Residue replacements in a nanobody against a DUF370 protein

The target was a DUF370 domain-containing protein from a Bacillota bacterium: MFVYLGKDTVIRASSIIAIINWEAVEGSENNHLFLKKAQTKELVRDIAGGKPHSMVITPNAVYLSSVSSTTLKKRAENPHYQAWDT

The starting binder was a nanobody (VHH): QVQLVESGGGSAQPGGSLRLSCAVSGSTLGILYMGWFRQAPGKQRELVARIRVLTPNANYADSVKGRFTISRDNGWNTVYLQSNSLKPEDSAVYYCNVIMYNSRAKRRESYWGQGTQVTVSS

Folding the sequences together gives this model.
Amino acid sequence: MFVYLGKDTVIRASSIIAIINWEAVEGSENNHLFLKKAQTKELVRDIAGGKPHSMVITPNAVYLSSVSSTTLKKRAENPHYQAWDT
Amino acid sequence: QVQLVESGGGSAQPGGSLRLSCAVSGSTLGILYMGWFRQAPGKQRELVARIRVLTPNANYADSVKGRFTISRDNGWNTVYLQSNSLKPEDSAVYYCNVIMYNSRAKRRESYWGQGTQVTVSS
Repeated sequence: MFVYLGKDTVIRASSIIAIINWEAVEGSENNHLFLKKAQTKELVRDIAGGKPHSMVITPNAVYLSSVSSTTLKKRAENPHYQAWDT
Repeated sequence: QVQLVESGGGSAQPGGSLRLSCAVSGSTLGILYMGWFRQAPGKQRELVARIRVLTPNANYADSVKGRFTISRDNGWNTVYLQSNSLKPEDSAVYYCNVIMYNSRAKRRESYWGQGTQVTVSS
């Protein structure tokens, strides 16, 4: 099963380690350190045009998506939500 | 808690270039944005360029797009402004700015440098 993250990006649902609300990313020094390390390793994929609502962690990439973490979780649980972009 | 020191200002001819640097000292964990503002005499301080640290995207004022490039090092210790094709209207005091998340106060806080003068002769 695949999950649409926005901006023509689809990933396997089974590859998702975590989906984190962007306000939680901004408010946690642990998440800042994680993202700093991911940037150094060139693993960060910004598909939100600099305005992310969520961070999606997979083994080989960290996606910054304009789709809310709530919506992405629904898409991961039910593929019929794939056309819904919020 | 952080201190910002600008350098690289000075005089340039029209069409010339200057590279501004801002050294950030203190703890850089928690930085959300690093950027440059400018203020000419009698004018309000305006955004020139800003880079989001967590999502390494840059925003520019329309007046500098295509001429100026903002960048930063991976340690979040230094932010740069490469200023090309300089015009007399670019003459101003340039200020480094950092926005940090303060987890105790649960709010964003802004920090400023003292400024560096850029003068482009007319």

The site on the target comprised helical residues W22, V25, E26, G27, E29, H32, L35, K36 and Q39, strand residues D46 and L64, and loop residues S28, G49, G50, K51 and P52. Numbering runs sequentially along each chain, without an antibody scheme. All structures and binding effects here were computed, not measured. Each design was made from the baseline, meaning the best design so far, and compared with it.

The first design combined L54N in CDR2 with R108T in CDR3. The starting nanobody could not be placed reliably on the target, so neither old residue had known partners. The modelled interaction got weaker. The pair gave up a hydrophobic side chain and a positive charge, but the placement remained uncertain and neither loss could be singled out.

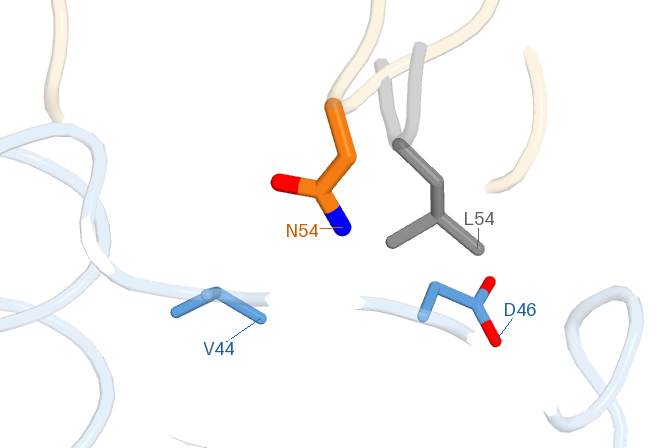
L54N near target V44 and D46, with the old binder overlaid on the new pose, the old side chain gray, the new one orange and target residues blue. In every panel, a dashed line is a polar contact in that particular model; some don't hold up in repeat predictions, and the text doesn't count them.

L29Y and G30D put an aromatic ring and an acid into CDR1, again at positions with no established contacts. Together they were expected to hurt, and no dependable pose emerged to explain why.

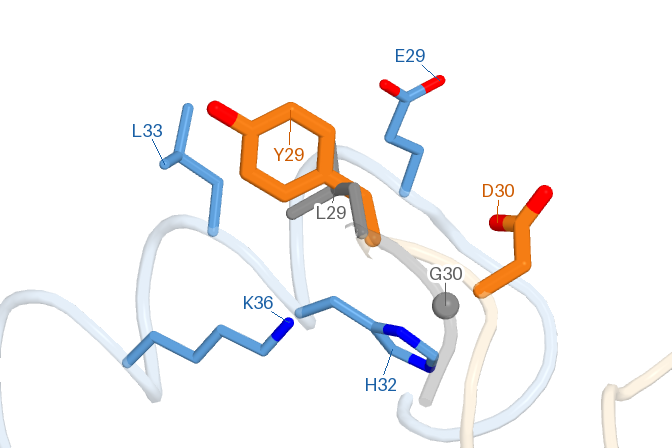
L29Y and G30D with target E29, H32, L33 and K36.

T28D swapped a small polar CDR1 residue for a negatively charged one. Predicted binding stayed about the same, and the nanobody's position was still unresolved.

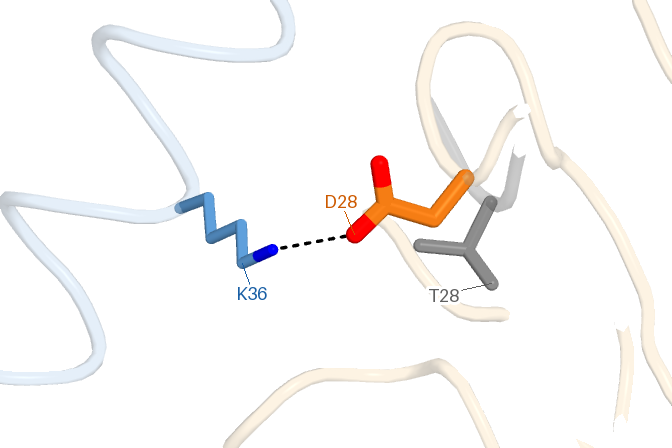
T28D with target K36.

Next, G30F added bulk to CDR1 while L54K put a positive charge in place of the CDR2 leucine. The modelled interaction weakened, with no trustworthy contacts to interpret before or after.

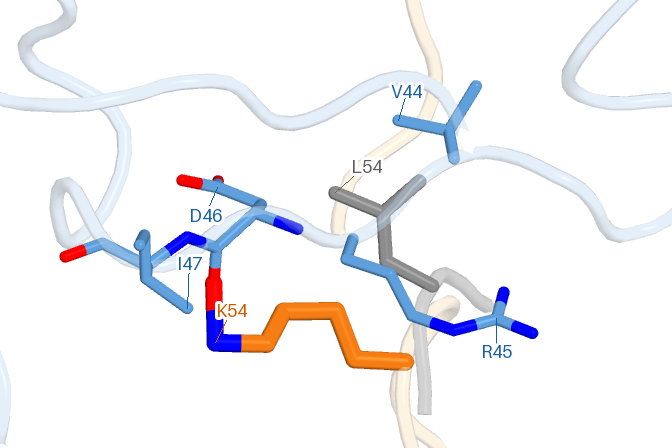
L54K near target V44, R45, D46 and I47, with the old binder overlaid on the new pose.

L29Q and G30Y made one CDR1 position polar and its neighbour aromatic. This was expected neither to help nor to hurt, and it left the binding geometry undefined.

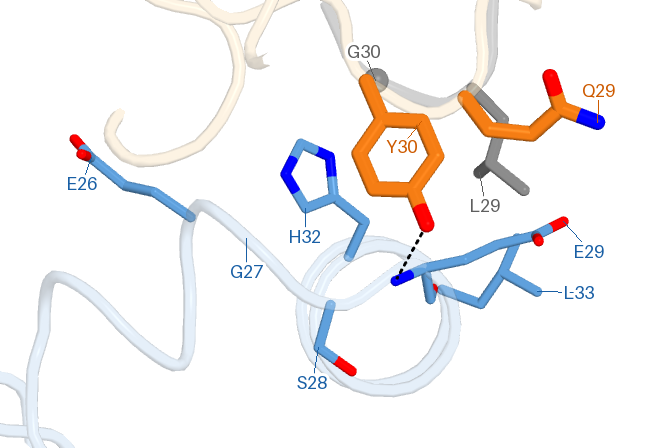
L29Q and G30Y with target residues including E26, E29 and H32.

G30F was then paired with T55Q, which exchanged a short, branched CDR2 side chain for a longer amide. The result was a weaker modelled interaction. Both designs containing F30 had now fallen behind, but each carried a second replacement and lacked a reliable pose, so the phenylalanine could not be blamed.

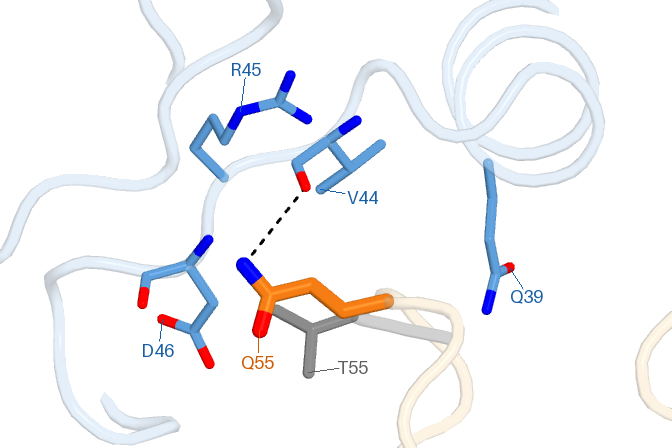
T55Q near target Q39, V44, R45 and D46, with the old binder overlaid on the new pose.

R52S and L54V shortened two CDR2 side chains and removed a positive charge. The combination was expected to hurt, although the model was too uncertain to supply a reason.

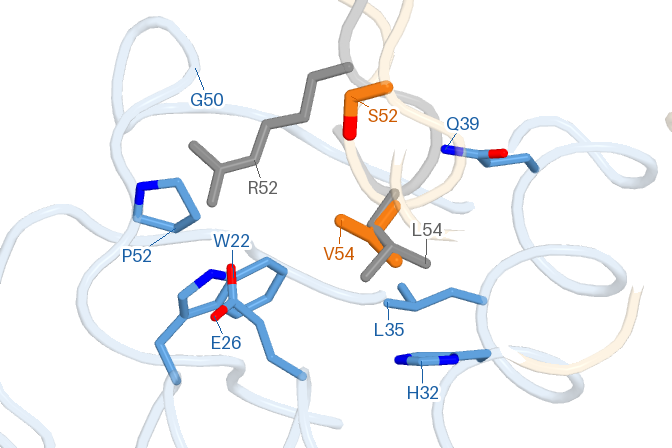
R52S and L54V with target residues including W22, L35 and G50.

At the same positions, R52Y and L54Y introduced large aromatic rings. The modelled interaction was essentially unchanged. Tyrosine is common in antibody interfaces, but these two did not settle the nanobody into a defined position.

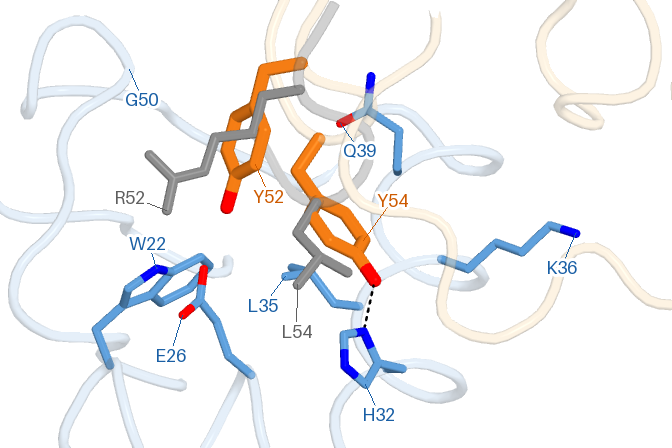
R52Y and L54Y with target residues including W22, H32 and G50.

Another design joined T28H in CDR1 to Y101R, which traded a CDR3 ring for a flexible, positively charged side chain. Predicted binding got weaker, and there were no reliable contacts to account for it.

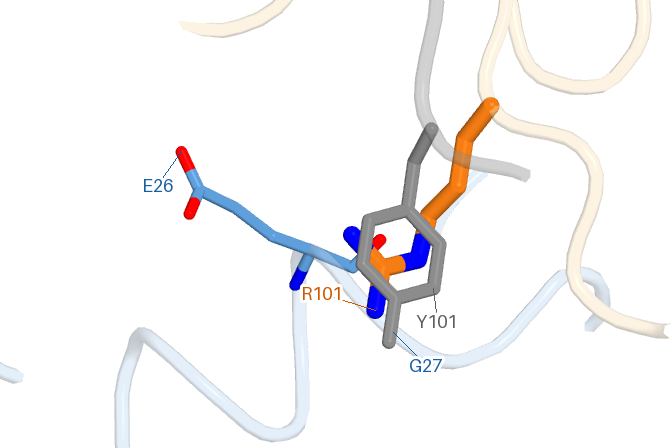
Y101R with target E26 and G27.

I31L and L32Q changed the branching of one hydrophobic CDR1 residue and made the next polar. These were expected to hurt, for reasons the uncertain structure could not reveal.

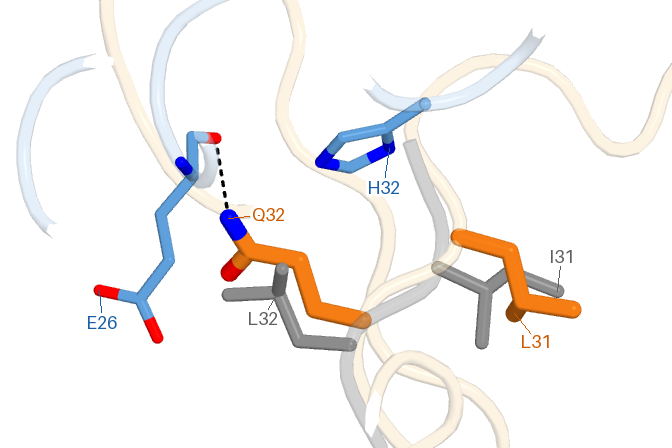
I31L and L32Q with target E26 and H32.

G30N gave a small amide side chain to the CDR1 glycine, which had no assigned partner. The modelled interaction held about level. N30 did form hydrogen bonds with target E29 and H32 and rested against both. One possible reading is that these bonds only repaid the cost of taking polar groups out of water. The replacement was not kept.

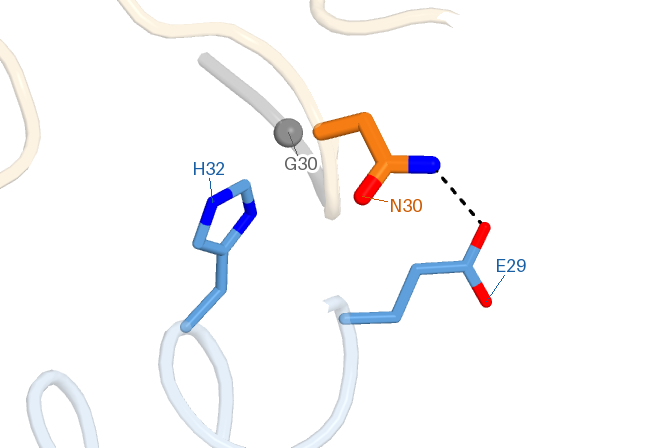
G30N with target E29 and H32.

N57Y replaced a CDR2 asparagine, also without known contacts, with a larger ring. It made no appreciable difference to predicted binding and produced no clear pose. The starting sequence was still the baseline.

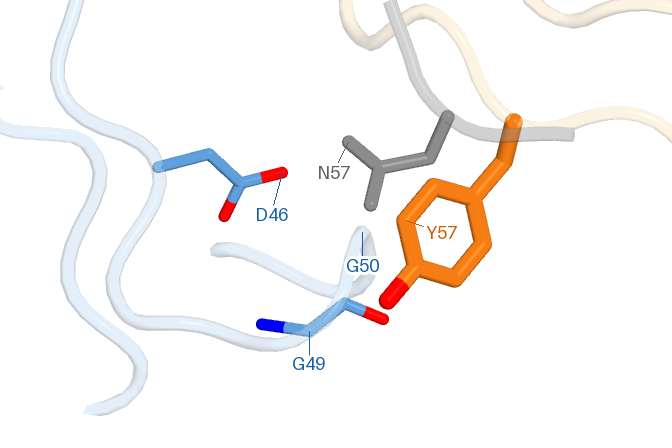
N57Y with target D46, G49 and G50.

L29I and G30L reshaped one CDR1 leucine and put another in place of the glycine, neither old residue having a defined place on the target. The modelled interaction got much stronger, and this design became the baseline. I29 lay against target E29 and made a backbone hydrogen bond to target H32, while L30 packed against both. Leucine plausibly suited the histidine ring and the carbon stem of the glutamate, and losing glycine may have steadied the loop. Simply filling position 30 was evidently insufficient, given the designs with D, F, Y or N there. Because the two replacements arrived together, the credit belonged to the pair.

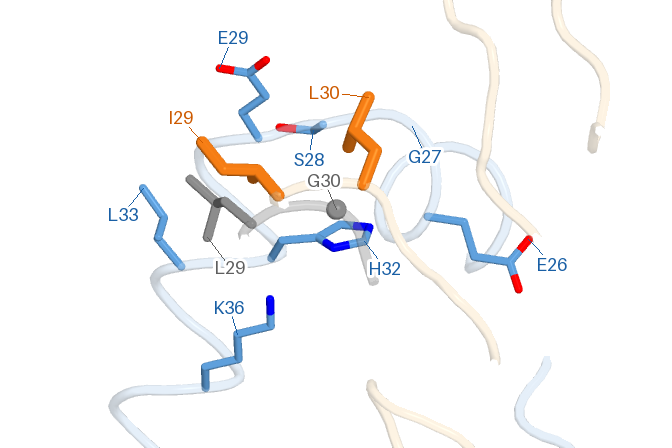
L29I and G30L with target residues including G27, E29 and H32.

The following design combined I29V with L54F. I29 had the contacts just described, and L54 now sat among target W22, E26, H32 and L35, with a backbone hydrogen bond to target Q39. The pair was expected to hurt a great deal and was dropped. V29 kept the isoleucine's contacts and added a backbone hydrogen bond to target K36. F54 retained most of the leucine's partners but exchanged target E26 for K36. Nearby, binder T55 came away from target W22 and P52, and binder P56 from target Q39. The larger ring may have pushed the neighbouring part of CDR2 off the surface, though a contribution from the valine could not be excluded.

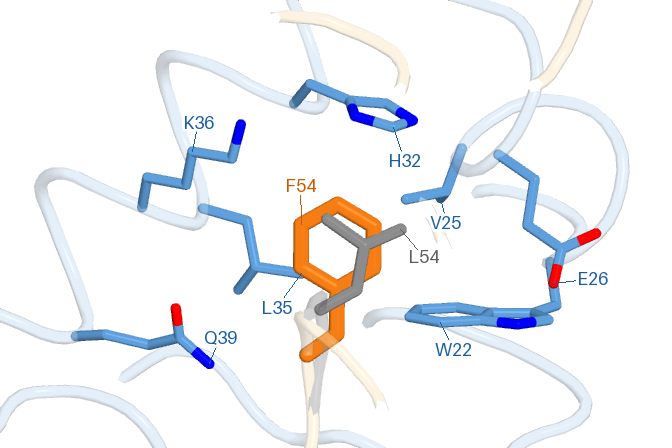
L54F with target residues including W22, H32, L35 and K36.

P56G removed the CDR2 proline that leaned on target Q39. This was expected to help, and it was carried into the baseline. G56 itself made no lasting contact, but other binder residues gained some. T55 formed a hydrogen bond to the backbone of target G50, N57 settled against that same glycine, and framework residue R72 formed a hydrogen bond to target Q39. Proline restricts backbone geometry whereas glycine permits a wide range, so the likely explanation was a loop freed to fit the target better.

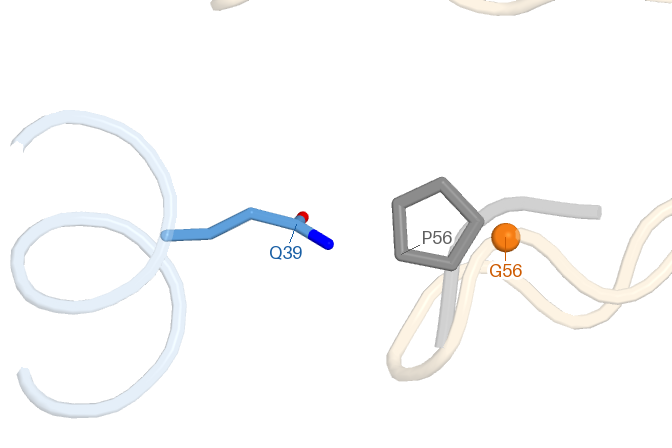
P56G with target Q39.

L30P and I31P placed consecutive prolines in CDR1. L30 had covered target G27, E29 and H32, while I31 only grazed that histidine. The modelled interaction became far weaker, so the baseline stood. P30 reached only target H32, P31 had no persistent partner, and binder R52 lost a hydrogen bond to the backbone of target G50. Besides offering less surface for packing, the prolines probably forced the loop into a less suitable shape.

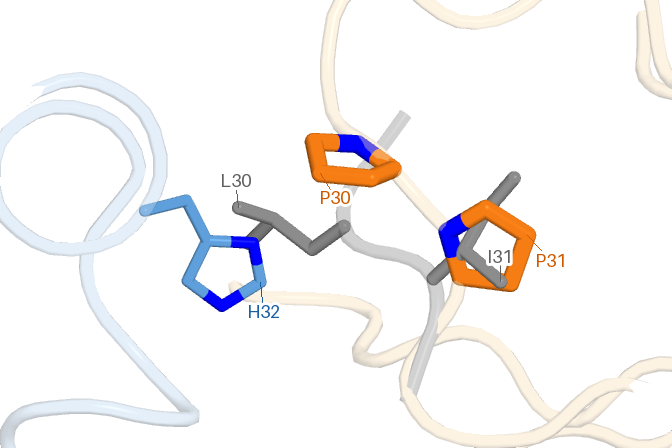
L30P and I31P near target H32, with the old binder overlaid on the new pose.

L30N and R52S replaced that same leucine along with the arginine, which lay against target K51 and bonded to the target G50 backbone. They were expected to hurt and were not retained. N30 touched and hydrogen bonded to target E29 and H32 but no longer reached G27, and S52 had no stable contact. The nanobody also shifted. Binder T28 gained a backbone hydrogen bond to target K36, and I29 met target L33 and K36, while T55 lost its hold on target G50 and R72 its bond to target Q39. The gains around CDR1 apparently did not cover the losses elsewhere, though the two replacements could not be separated.

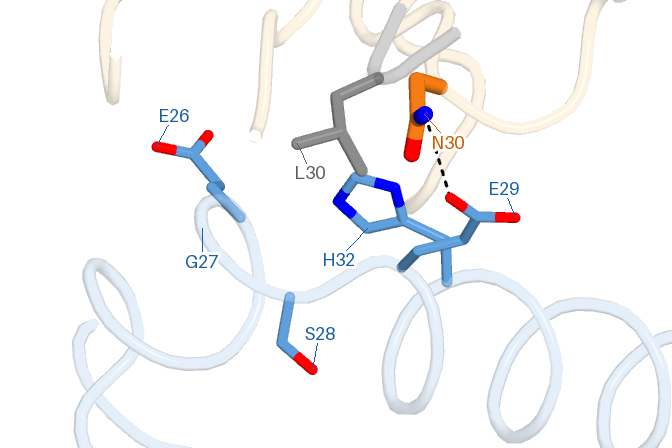
L30N with target E26, G27, S28, E29 and H32.

T28S was combined with N57Y. T28 had no consistent contact, and N57 rested on target G50. The modelled interaction got stronger, and both replacements joined the baseline. S28 just brushed target E29, whereas Y57 spread across target G50 and K51, although R52 lost its hydrogen bond to the target backbone. A flat ring can lie well over a glycine and the carbon chain of a lysine, which made tyrosine a plausible contributor. N57Y alone had been neutral in the starting nanobody, so the gain may have depended on the intervening replacements, on T28S, or on both.

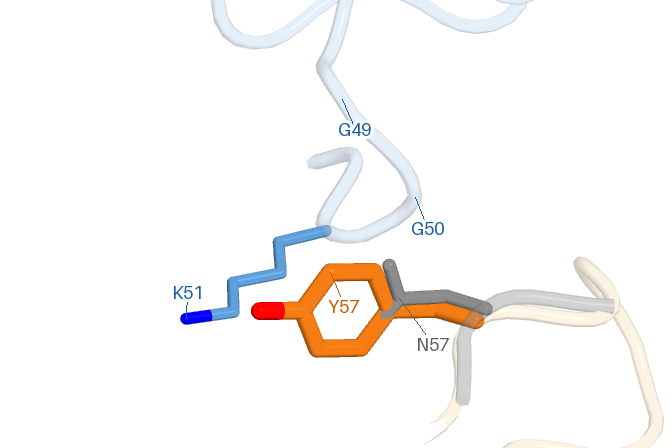
N57Y with target G49, G50 and K51.

L32R put a positive charge in place of the CDR1 leucine that packed against target E26. It was expected to hurt severely and was discarded. R32 kept the packing and formed a salt bridge with that glutamate, but binder R108 lost its own salt bridge to it, and L30 lost contact with target G27. The new arginine seemed to compete for an acid that already had a partner, disturbing the surrounding fit.

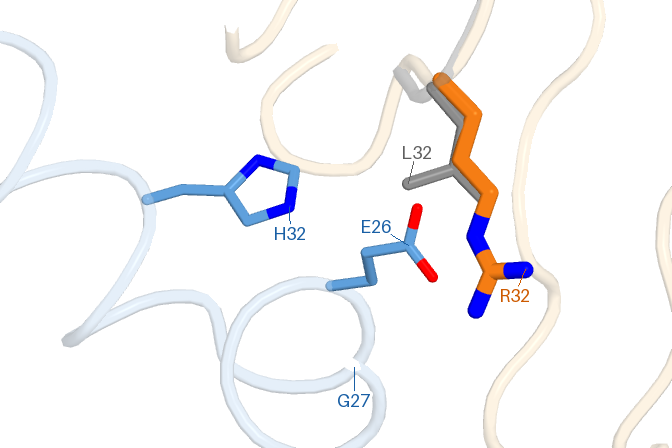
L32R with target E26, G27 and H32.

The best design overall carried T28S, L29I, G30L, P56G and N57Y, and had a confidently predicted interface and a far stronger modelled interaction than the start. Its sequence was: QVQLVESGGGSAQPGGSLRLSCAVSGSSILILYMGWFRQAPGKQRELVARIRVLTGYANYADSVKGRFTISRDNGWNTVYLQSNSLKPEDSAVYYCNVIMYNSRAKRRESYWGQGTQVTVSS

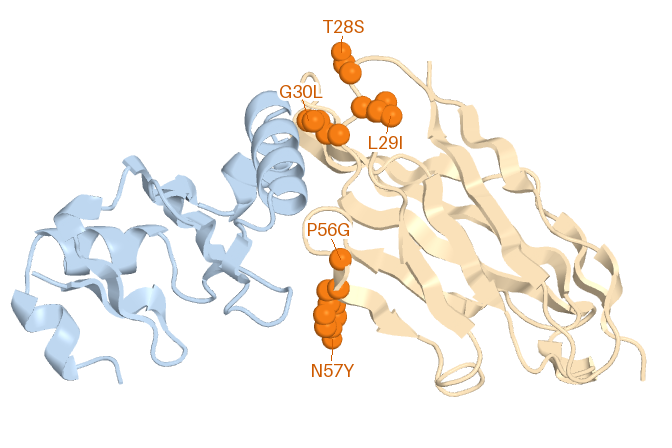
The whole final complex, with the target pale blue, the binder pale orange and the side chains that differ from the start as orange spheres.

For this target, the predictions favored aliphatic side chains in CDR1. The I29 and L30 pair gave the large gain, with L30 over target G27, E29 and H32, while the original L32 lay beside target E26. In CDR2, the favored arrangement had leucine at 54 among target W22, E26, H32 and L35, and threonine at 55 touching target W22 and P52 and bonding to the G50 backbone. It also had a flexible glycine at 56, with the aromatic Y57 and the long R52 against target K51.

The rest of the predicted interface came from unchanged residues. In CDR3, Y101 covered target G27 and R108 paired with target E26. In the framework, R72 bonded to target Q39, the G75 backbone bonded to target K36, and W76 lay across target L35, K36 and Q39. None of these was varied alone, so their individual importance remained open.

The predictions argued against prolines at binder positions 30 and 31 together, and against a competing arginine at 32. They also favored leaving L54 alone, since no design that replaced it improved, although each carried another change. A new hydrogen bond or salt bridge was not enough to strengthen predicted binding, and was best judged alongside the contacts it displaced.